# Side-chain changes at the interface of a nanobody designed against TilS

The starting design is a 123-residue nanobody that lays its third complementarity-determining region (CDR3) along a strand of the target, tRNA lysidine(34) synthetase TilS from an unclassified Chromobacterium. The target sequence may represent a single domain.

Target: PAAVPLAALDPTAECLVEEWGGVLSWEWRPRGLPAALLAQGLLLCPRQGGERLASAVGRKPVKNFLQEAGIAPPLRERWPLLCDAGGRLLALPGVAVDADLAAGPGWWPCWRPLPASSG

Starting design: QVQLVESGGGLAKPGGSLRLSCVATGTFSRPEKQGWYRQAPGKDRELVAEITRDGRPTYADSVKGRFTISRDDAKNAVYLQMSDLKSEDTAVYYCNIIVIGRYRGYVAILIYWGQGTRVTVSS

The two are predicted to dock like this:
């Protein structure tokens, strides 16, 4: 699917992203994205290959994060990336937040794919 | 930020009635849909009733003819009139609203949920 702007995000709401067939939601966690980033506007972006995200032990390919989290292979190619307006990768919803951005308490994005029949 | 607060739940006898209310506060666009869902212990949350922006209601088969959804746009409120209550109506009832969020030309479909109000139907 194409990149989708996630405007007017309210982390107390679920956000239905019809183009991606899923629901983005948020949990407050000891390590998460600062609220200021959500207020600036975000993008839900497709993978293009070669993306990397910071971990506790260095930067790792997005592929590795998805495999380590047990994301089923058919879902890995279409797993959404959460990006800022400039295209900087911030998180893999439900999987990981960039470790350099999650220095303290903040919002953790969650992704719930919808069944095709209930959409 | 948007908050939804349900009220009106409680204990009822079979055949009785309750009226649930859900009041939304905060800044939001006119809802595209508003609704009531319920979750009984050990079950998934299920749609009970919803009403579209143009006022068209939809009901679960299990409640048709017994429950009525309505709204009061001036109060940002949605209601569920429950009549002829049965023990299987026992659940926590949640309201929601679905709104379009807009920011600098971008659009999002946002779903807000209330905290829930418990309805217990027993003799």
């Amino acid at each position: 699917p194409a990149a989708v702007p996630l405007a007017a995000l309210d982390p107390t709401a679920e956000c239905l992203v019809e183009e991606w067939g899923g629901v983005l939601s948020w949990e407050w966690r000891p390590r998460g994205l600062p609220a200021a980033l959500l207020a600036q506007g975000l993008l839900l972006c497709p993978r293009q290959g070669g993306e990397r995200l910071a971990s506790a032990v260095g930067r790792k390919p997005v592929k590795n994060f998805l495999q380590e989290a047990g994301i089923a292979p058919p879902l890995r190619e279409r797993w959404p990336l959460l990006c800022d307006a400039g295209g900087r990768l911030l998180a893999l919803p439900g999987v990981a937040v960039d470790a350099d951005l999650a220095a303290g308490p903040g919002w953790w994005p969650c992704w719930r794919p919808l069944p095709a029949s209930s959409g | 930020q948007v908050q939804l607060v349900e009220s009106g739940g409680g204990l009822a006898k079979p055949g009785g009635s309750l009226r649930l209310s859900c009041v939304a506060t905060g800044t939001f666009s006119r809802p595209e849909k508003q609704g009531w869902y319920r979750q009984a212990p050990g079950k998934d949350r299920e749609l009970v009733a919803e009403i579209t922006r143009d006022g068209r209601p939809t009901y679960a088969d299990s409640v048709k003819g017994r429950f009525t959804i309505s709204r009061d746009d001036a109060k940002n409120a949605v209601y569920l009139q429950m009549s002829d209550l049965k023990s299987e109506d026992t659940a926590v009832y949640y309201c929601n609203i679905i709104v379009i969020g807009r920011y600098r030309g971008y659009v999002a479909i946002l779903i807000y949920w209330g905290q829930g109000t418990r309805v217990t139907v027993s003799s």

Numbering is sequential along each chain and follows no antibody scheme. Binder Ile109 and Ile111 form main-chain hydrogen bonds with target Leu16 and Glu14, respectively, while Leu110 rests on target Cys15 between them. Binder Tyr112 and framework Trp113 extend the interface over target Asp10, Ala13 and Glu14. Earlier in CDR3, Tyr103 meets target Ala7 and Ala8, and Tyr106 meets target Pro5.

Every structure here is predicted, and every binding outcome is inferred from those predictions without measurement. Each variant is built from, and compared with, the best design so far, called the template.

## Ile111→Thr

Predicted affinity falls sharply following Ile111→Thr. In the template, isoleucine lies against target Glu14 while their backbones pair; with threonine, the binder cannot be placed reliably. The smaller, more polar side chain may shelter that pairing less well.

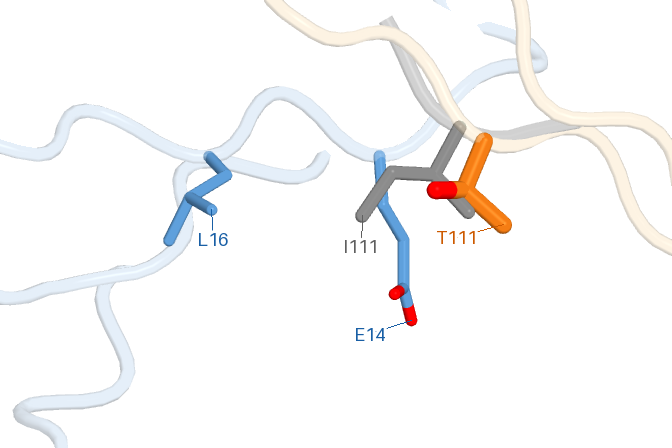
Ile111→Thr beside target Glu14 and Leu16, with the old side chain gray, the new one orange and target residues blue. The close-ups each come from a single predicted structure, whose polar contacts are dashed; a bond that most other predictions lack is treated as absent in the text.

## Tyr112→Leu

If Tyr112→Leu is made, modelled binding goes down steeply. Tyrosine hydrogen-bonds to target Asp10 and contacts Ala13, whereas the variant has no dependable placement. Leucine lacks both a ring and a hydrogen-bond donor, either of which this target loop may need.

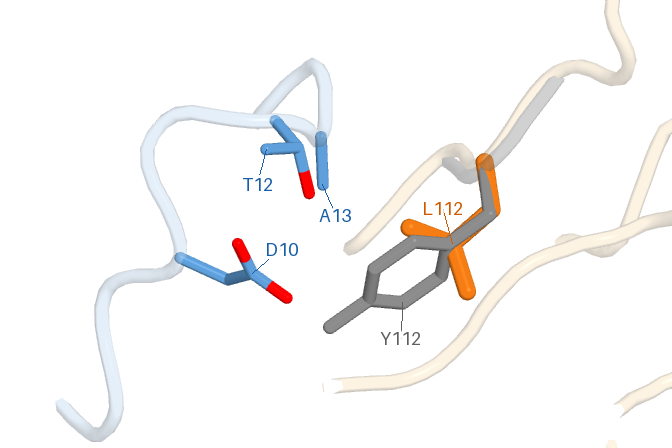
Tyr112→Leu, overlaid on the template's pose, with target Asp10, Thr12 and Ala13.

## Tyr103→Gly and Ile111→Gln

Together, Tyr103→Gly and Ile111→Gln are predicted to strongly disfavor complex formation. Glycine removes the ring covering target Ala7 and Ala8, and glutamine replaces the hydrocarbon beside target Glu14 with an amide. No convincing complex emerges, and the two effects cannot be separated.

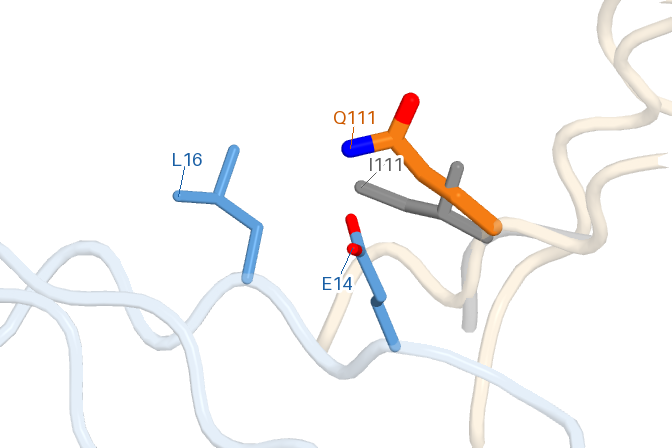
Ile111→Gln near target Glu14 and Leu16.

## Arg102→Asn and Tyr112→Arg

Computed affinity decreases greatly following Arg102→Asn and Tyr112→Arg. Binder Arg102 only grazes target Ala7, so the loss of Tyr112 from target Asp10 and Ala13 is the likelier, though unproven, cause. Arginine could in principle pair with the aspartate, yet no reliable arrangement results.

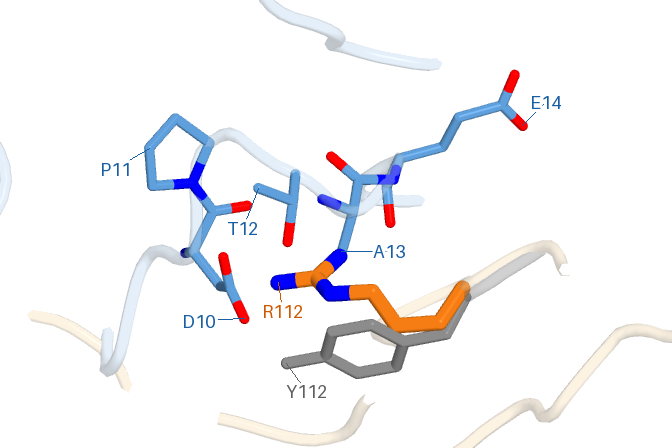
Tyr112→Arg, overlaid on the template's pose, with target Asp10 through Glu14.

## Ile111→Trp

With Ile111→Trp, predicted binding drops far below the template's. The defined contact with target Glu14 gives way to an uncertain placement of the binder. Since both bulky tryptophan and small threonine fare poorly, this position probably depends on shape as well as hydrophobicity.

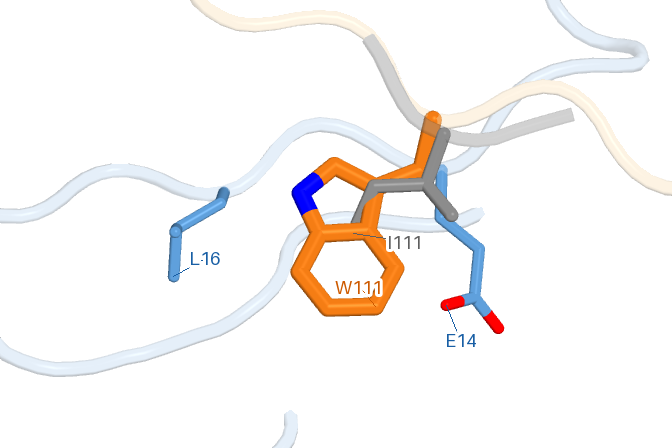
Ile111→Trp near target Glu14 and Leu16.

## Ala108→Tyr

Ala108→Tyr is expected to favor complex formation, and this variant becomes the template. Alanine scarcely reaches target Ala7 and Cys15. Tyrosine contacts target Val4, Leu6 and Cys15 and hydrogen-bonds to the Pro5 backbone, apparently filling an underused hydrophobic patch across two strands. Binder Tyr103 also gains contact with target Leu6, and binder Arg104 with target Pro5.

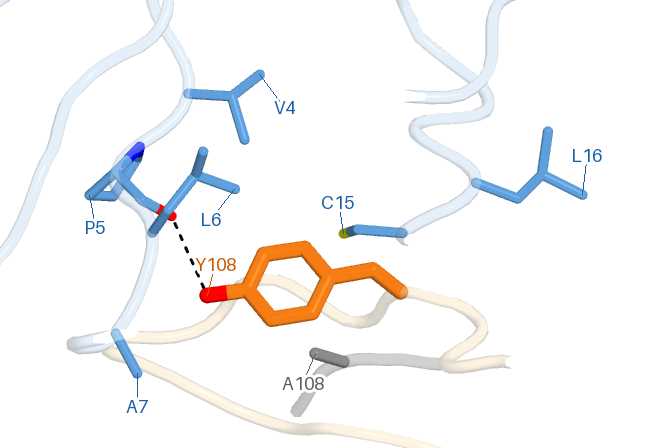
Ala108→Tyr with target Val4, Pro5, Leu6 and Cys15, the earlier binder overlaid on the new pose.

## Tyr103→Phe and Ile111→Pro

Modelled affinity falls sharply after Tyr103→Phe and Ile111→Pro, and the binder's position becomes uncertain. Phenylalanine retains the ring that lay over target Pro5, Leu6 and Ala7. Proline lacks an amide hydrogen and plausibly disrupts backbone pairing with target Glu14, although its effect is not isolated.

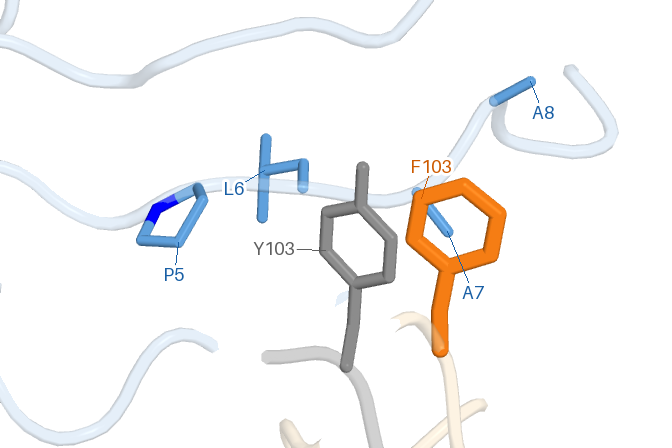
Tyr103→Phe, overlaid on the template's pose, with target Pro5 through Ala8.

## Tyr103→Ile

If Tyr103→Ile is introduced, predicted binding goes down. Isoleucine keeps the contacts with target Pro5 and Ala7 but loses Leu6, suggesting that a broad ring spans this stretch better than a compact, branched side chain.

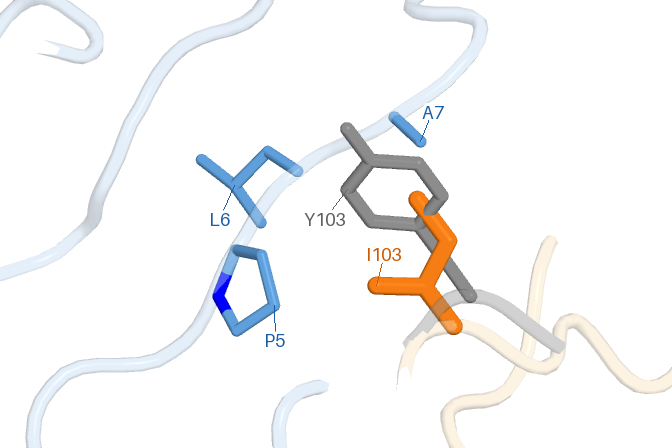
Tyr103→Ile with target Pro5, Leu6 and Ala7.

## Val107→Ile

Val107→Ile is predicted to leave complex formation essentially unaffected and is not retained. Valine merely brushes target Glu19, and isoleucine makes no persistent contact, so the added carbon seems to have little to act on.

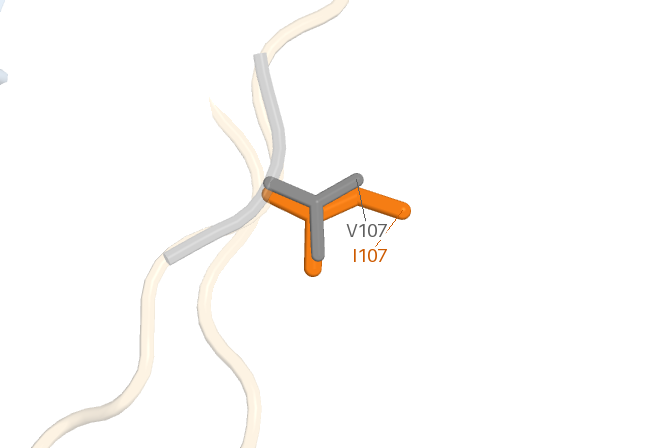
Val107→Ile, with no target residue close enough to be drawn.

## Ile109→Tyr

Computed affinity increases following Ile109→Tyr, which joins Tyr108 in the template. Both side chains lie against target Leu16 with the main-chain hydrogen bond intact, but tyrosine also reaches target Glu18, which isoleucine does not in the preceding template. The longer side chain probably covers more surface without disturbing the pairing.

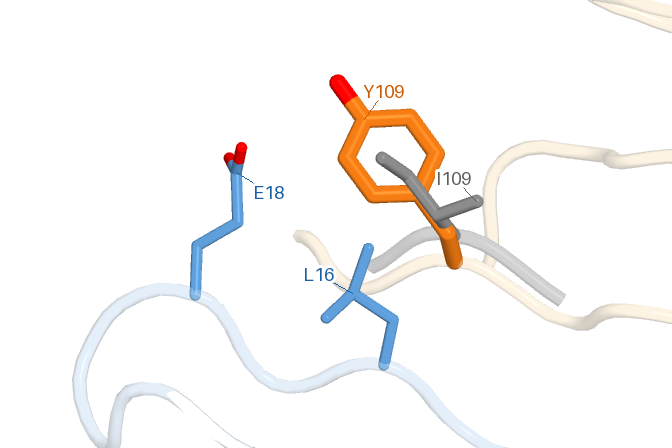
Ile109→Tyr with target Leu16 and Glu18.

## Tyr103→Leu and Tyr108→Val

When Tyr103→Leu and Tyr108→Val are combined, modelled binding goes down steeply. Leucine fails to hold target Pro5, Leu6 and Ala7. Valine keeps target Cys15 and adds Val17, but loses Leu6 and the hydrogen bond that Tyr108 now makes to the target's Ala7 backbone. Binder Arg104 also leaves target Pro5, suggesting that this whole flank loosens.

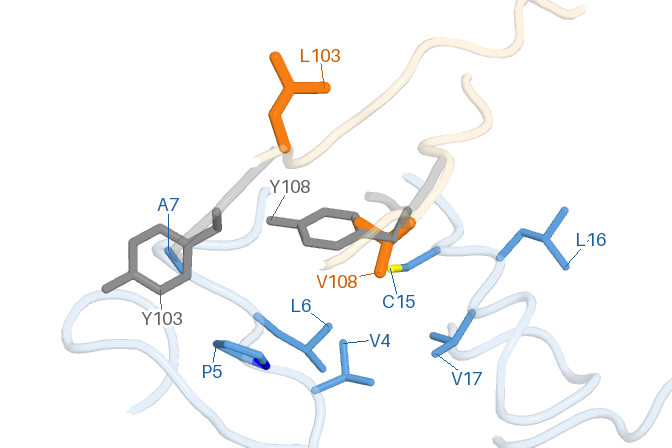
Tyr103→Leu and Tyr108→Val with target Val4 through Ala7 and Cys15 through Val17.

## Tyr103→Trp and Ile111→Lys

Tyr103→Trp with Ile111→Lys is expected to strongly disfavor complex formation. The changes enlarge the ring that met target Pro5 through Ala7 and introduce a positive charge where isoleucine met target Glu14. Despite the possible charge pairing, no trustworthy structure results, so contacts cannot apportion the loss.

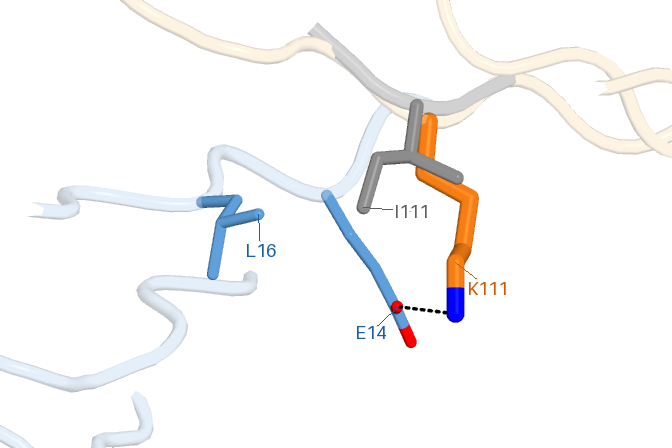
Ile111→Lys near target Glu14 and Leu16.

## Tyr103→Pro

Predicted affinity decreases following Tyr103→Pro. Proline only skims target Pro5 and gives up Leu6 and Ala7. Binder Arg104 and Leu110 also lose target Pro5 and Cys15, respectively, which suggests that the constrained backbone shifts other parts of CDR3.

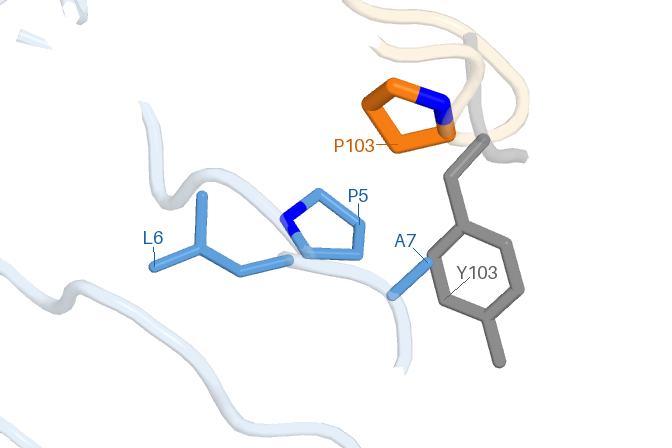
Tyr103→Pro with target Pro5, Leu6 and Ala7.

## Tyr106→His and Tyr112→Trp

If Tyr106→His and Tyr112→Trp are made together, computed binding goes up, and both enter the template. Histidine preserves contact with target Val4 and Pro5 and adds a hydrogen bond to Glu19. Tyr112 by this stage contacts only target Ala13; tryptophan keeps that contact while also covering and hydrogen-bonding to target Asp10 and Thr12. Either change, or both, may supply the gain.

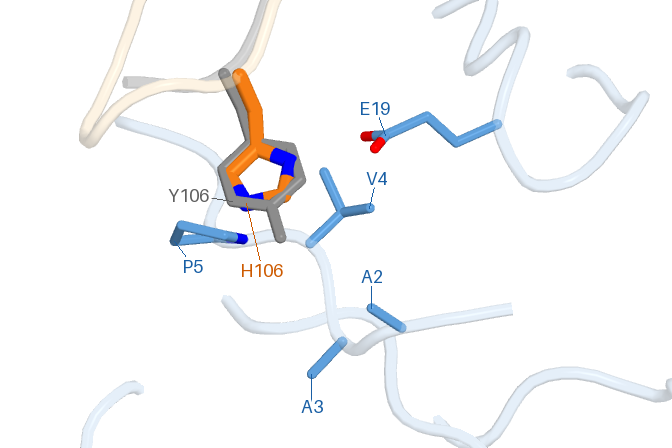
Tyr106→His with target Val4, Pro5 and Glu19.

## His106→Ser

His106→Ser is predicted to have little effect on complex formation, and histidine stays. Serine loses target Val4 and Glu19 but remains against Pro5 and hydrogen-bonds to its backbone. One polar contact may compensate for the other, so the Glu19 bond appears dispensable.

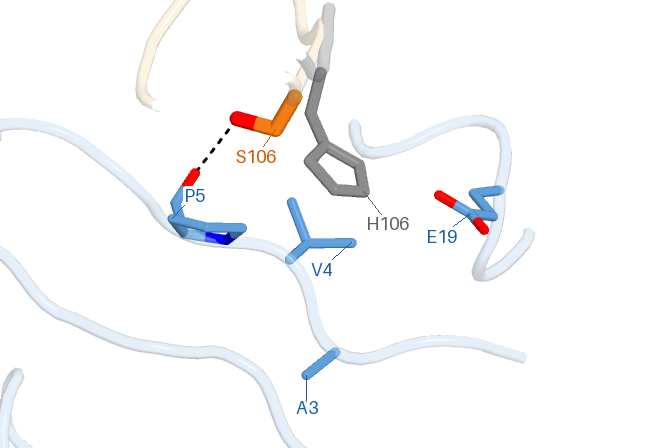
His106→Ser with target Ala3, Val4, Pro5 and Glu19.

## Arg104→Lys

Modelled affinity is roughly maintained following Arg104→Lys, and the template is unchanged. Both long, cationic side chains rest against target Pro5, a contact that apparently does not require arginine's guanidinium group.

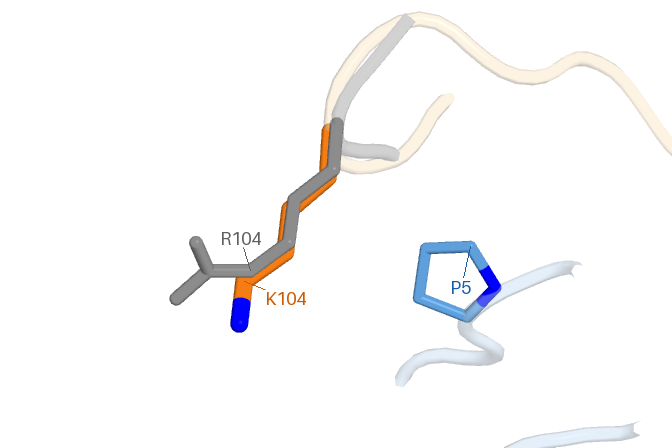
Arg104→Lys beside target Pro5.

## Tyr108→Arg and Tyr109→Phe

With Tyr108→Arg and Tyr109→Phe, predicted binding drops sharply. Phenylalanine preserves the interactions with target Leu16 and Glu18. Arginine keeps target Cys15, exchanges Leu6 for Ala7 and Val17, moves the backbone hydrogen bond from Ala7 to Pro5, and forms a salt bridge with Glu19. These contacts do not readily explain the loss. Burying a charge in a hydrophobic patch may be costly, but neither change is tested alone.

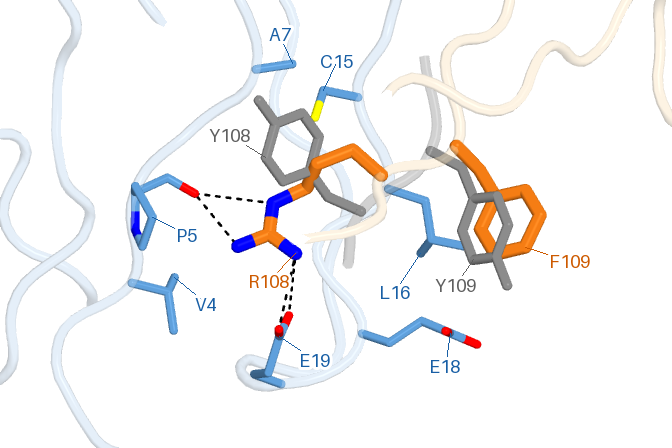
Tyr108→Arg and Tyr109→Phe with target Pro5, Ala7, Cys15, Leu16, Glu18 and Glu19.

## The final design and what the target favors

The best design carries Tyr106→His, Ala108→Tyr, Ile109→Tyr and Tyr112→Trp. Its interface is modelled with confidence, and its predicted binding is far better than that of the starting design.

Final design: QVQLVESGGGLAKPGGSLRLSCVATGTFSRPEKQGWYRQAPGKDRELVAEITRDGRPTYADSVKGRFTISRDDAKNAVYLQMSDLKSEDTAVYYCNIIVIGRYRGHVYYLIWWGQGTRVTVSS

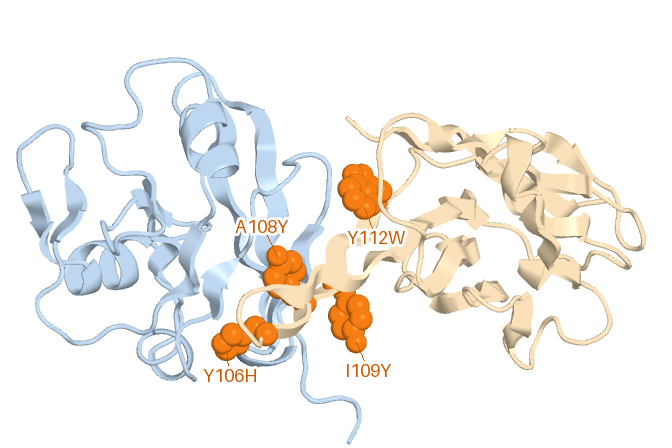
The final complex, with the target pale blue, the binder pale orange and side chains that differ from the start as orange spheres.

The predictions favor a CDR3 whose backbone pairs with target Leu16 and Glu14 through positions 109 and 111, with Leu110 against target Cys15. Tyrosine is preferred to isoleucine at 109, while every variant that replaces Ile111, alone or in a pair, fares far worse.

Around this core, they favor aromatic side chains: tyrosine at 103 over target Pro5 through Ala7, tyrosine at 108 across target Leu6 and Cys15, and a ring with a hydrogen-bond donor at 112, facing the target's Asp10 loop. Binder positions 104, 106 and 107 are more permissive, accepting lysine, serine and isoleucine, respectively.

The predictions argue against trading the rings at 103 and 112 for aliphatic side chains. On the weaker evidence of paired changes, they also discourage valine at 108 and positive charges at 108, 111 or 112, despite the acidic target residues nearby.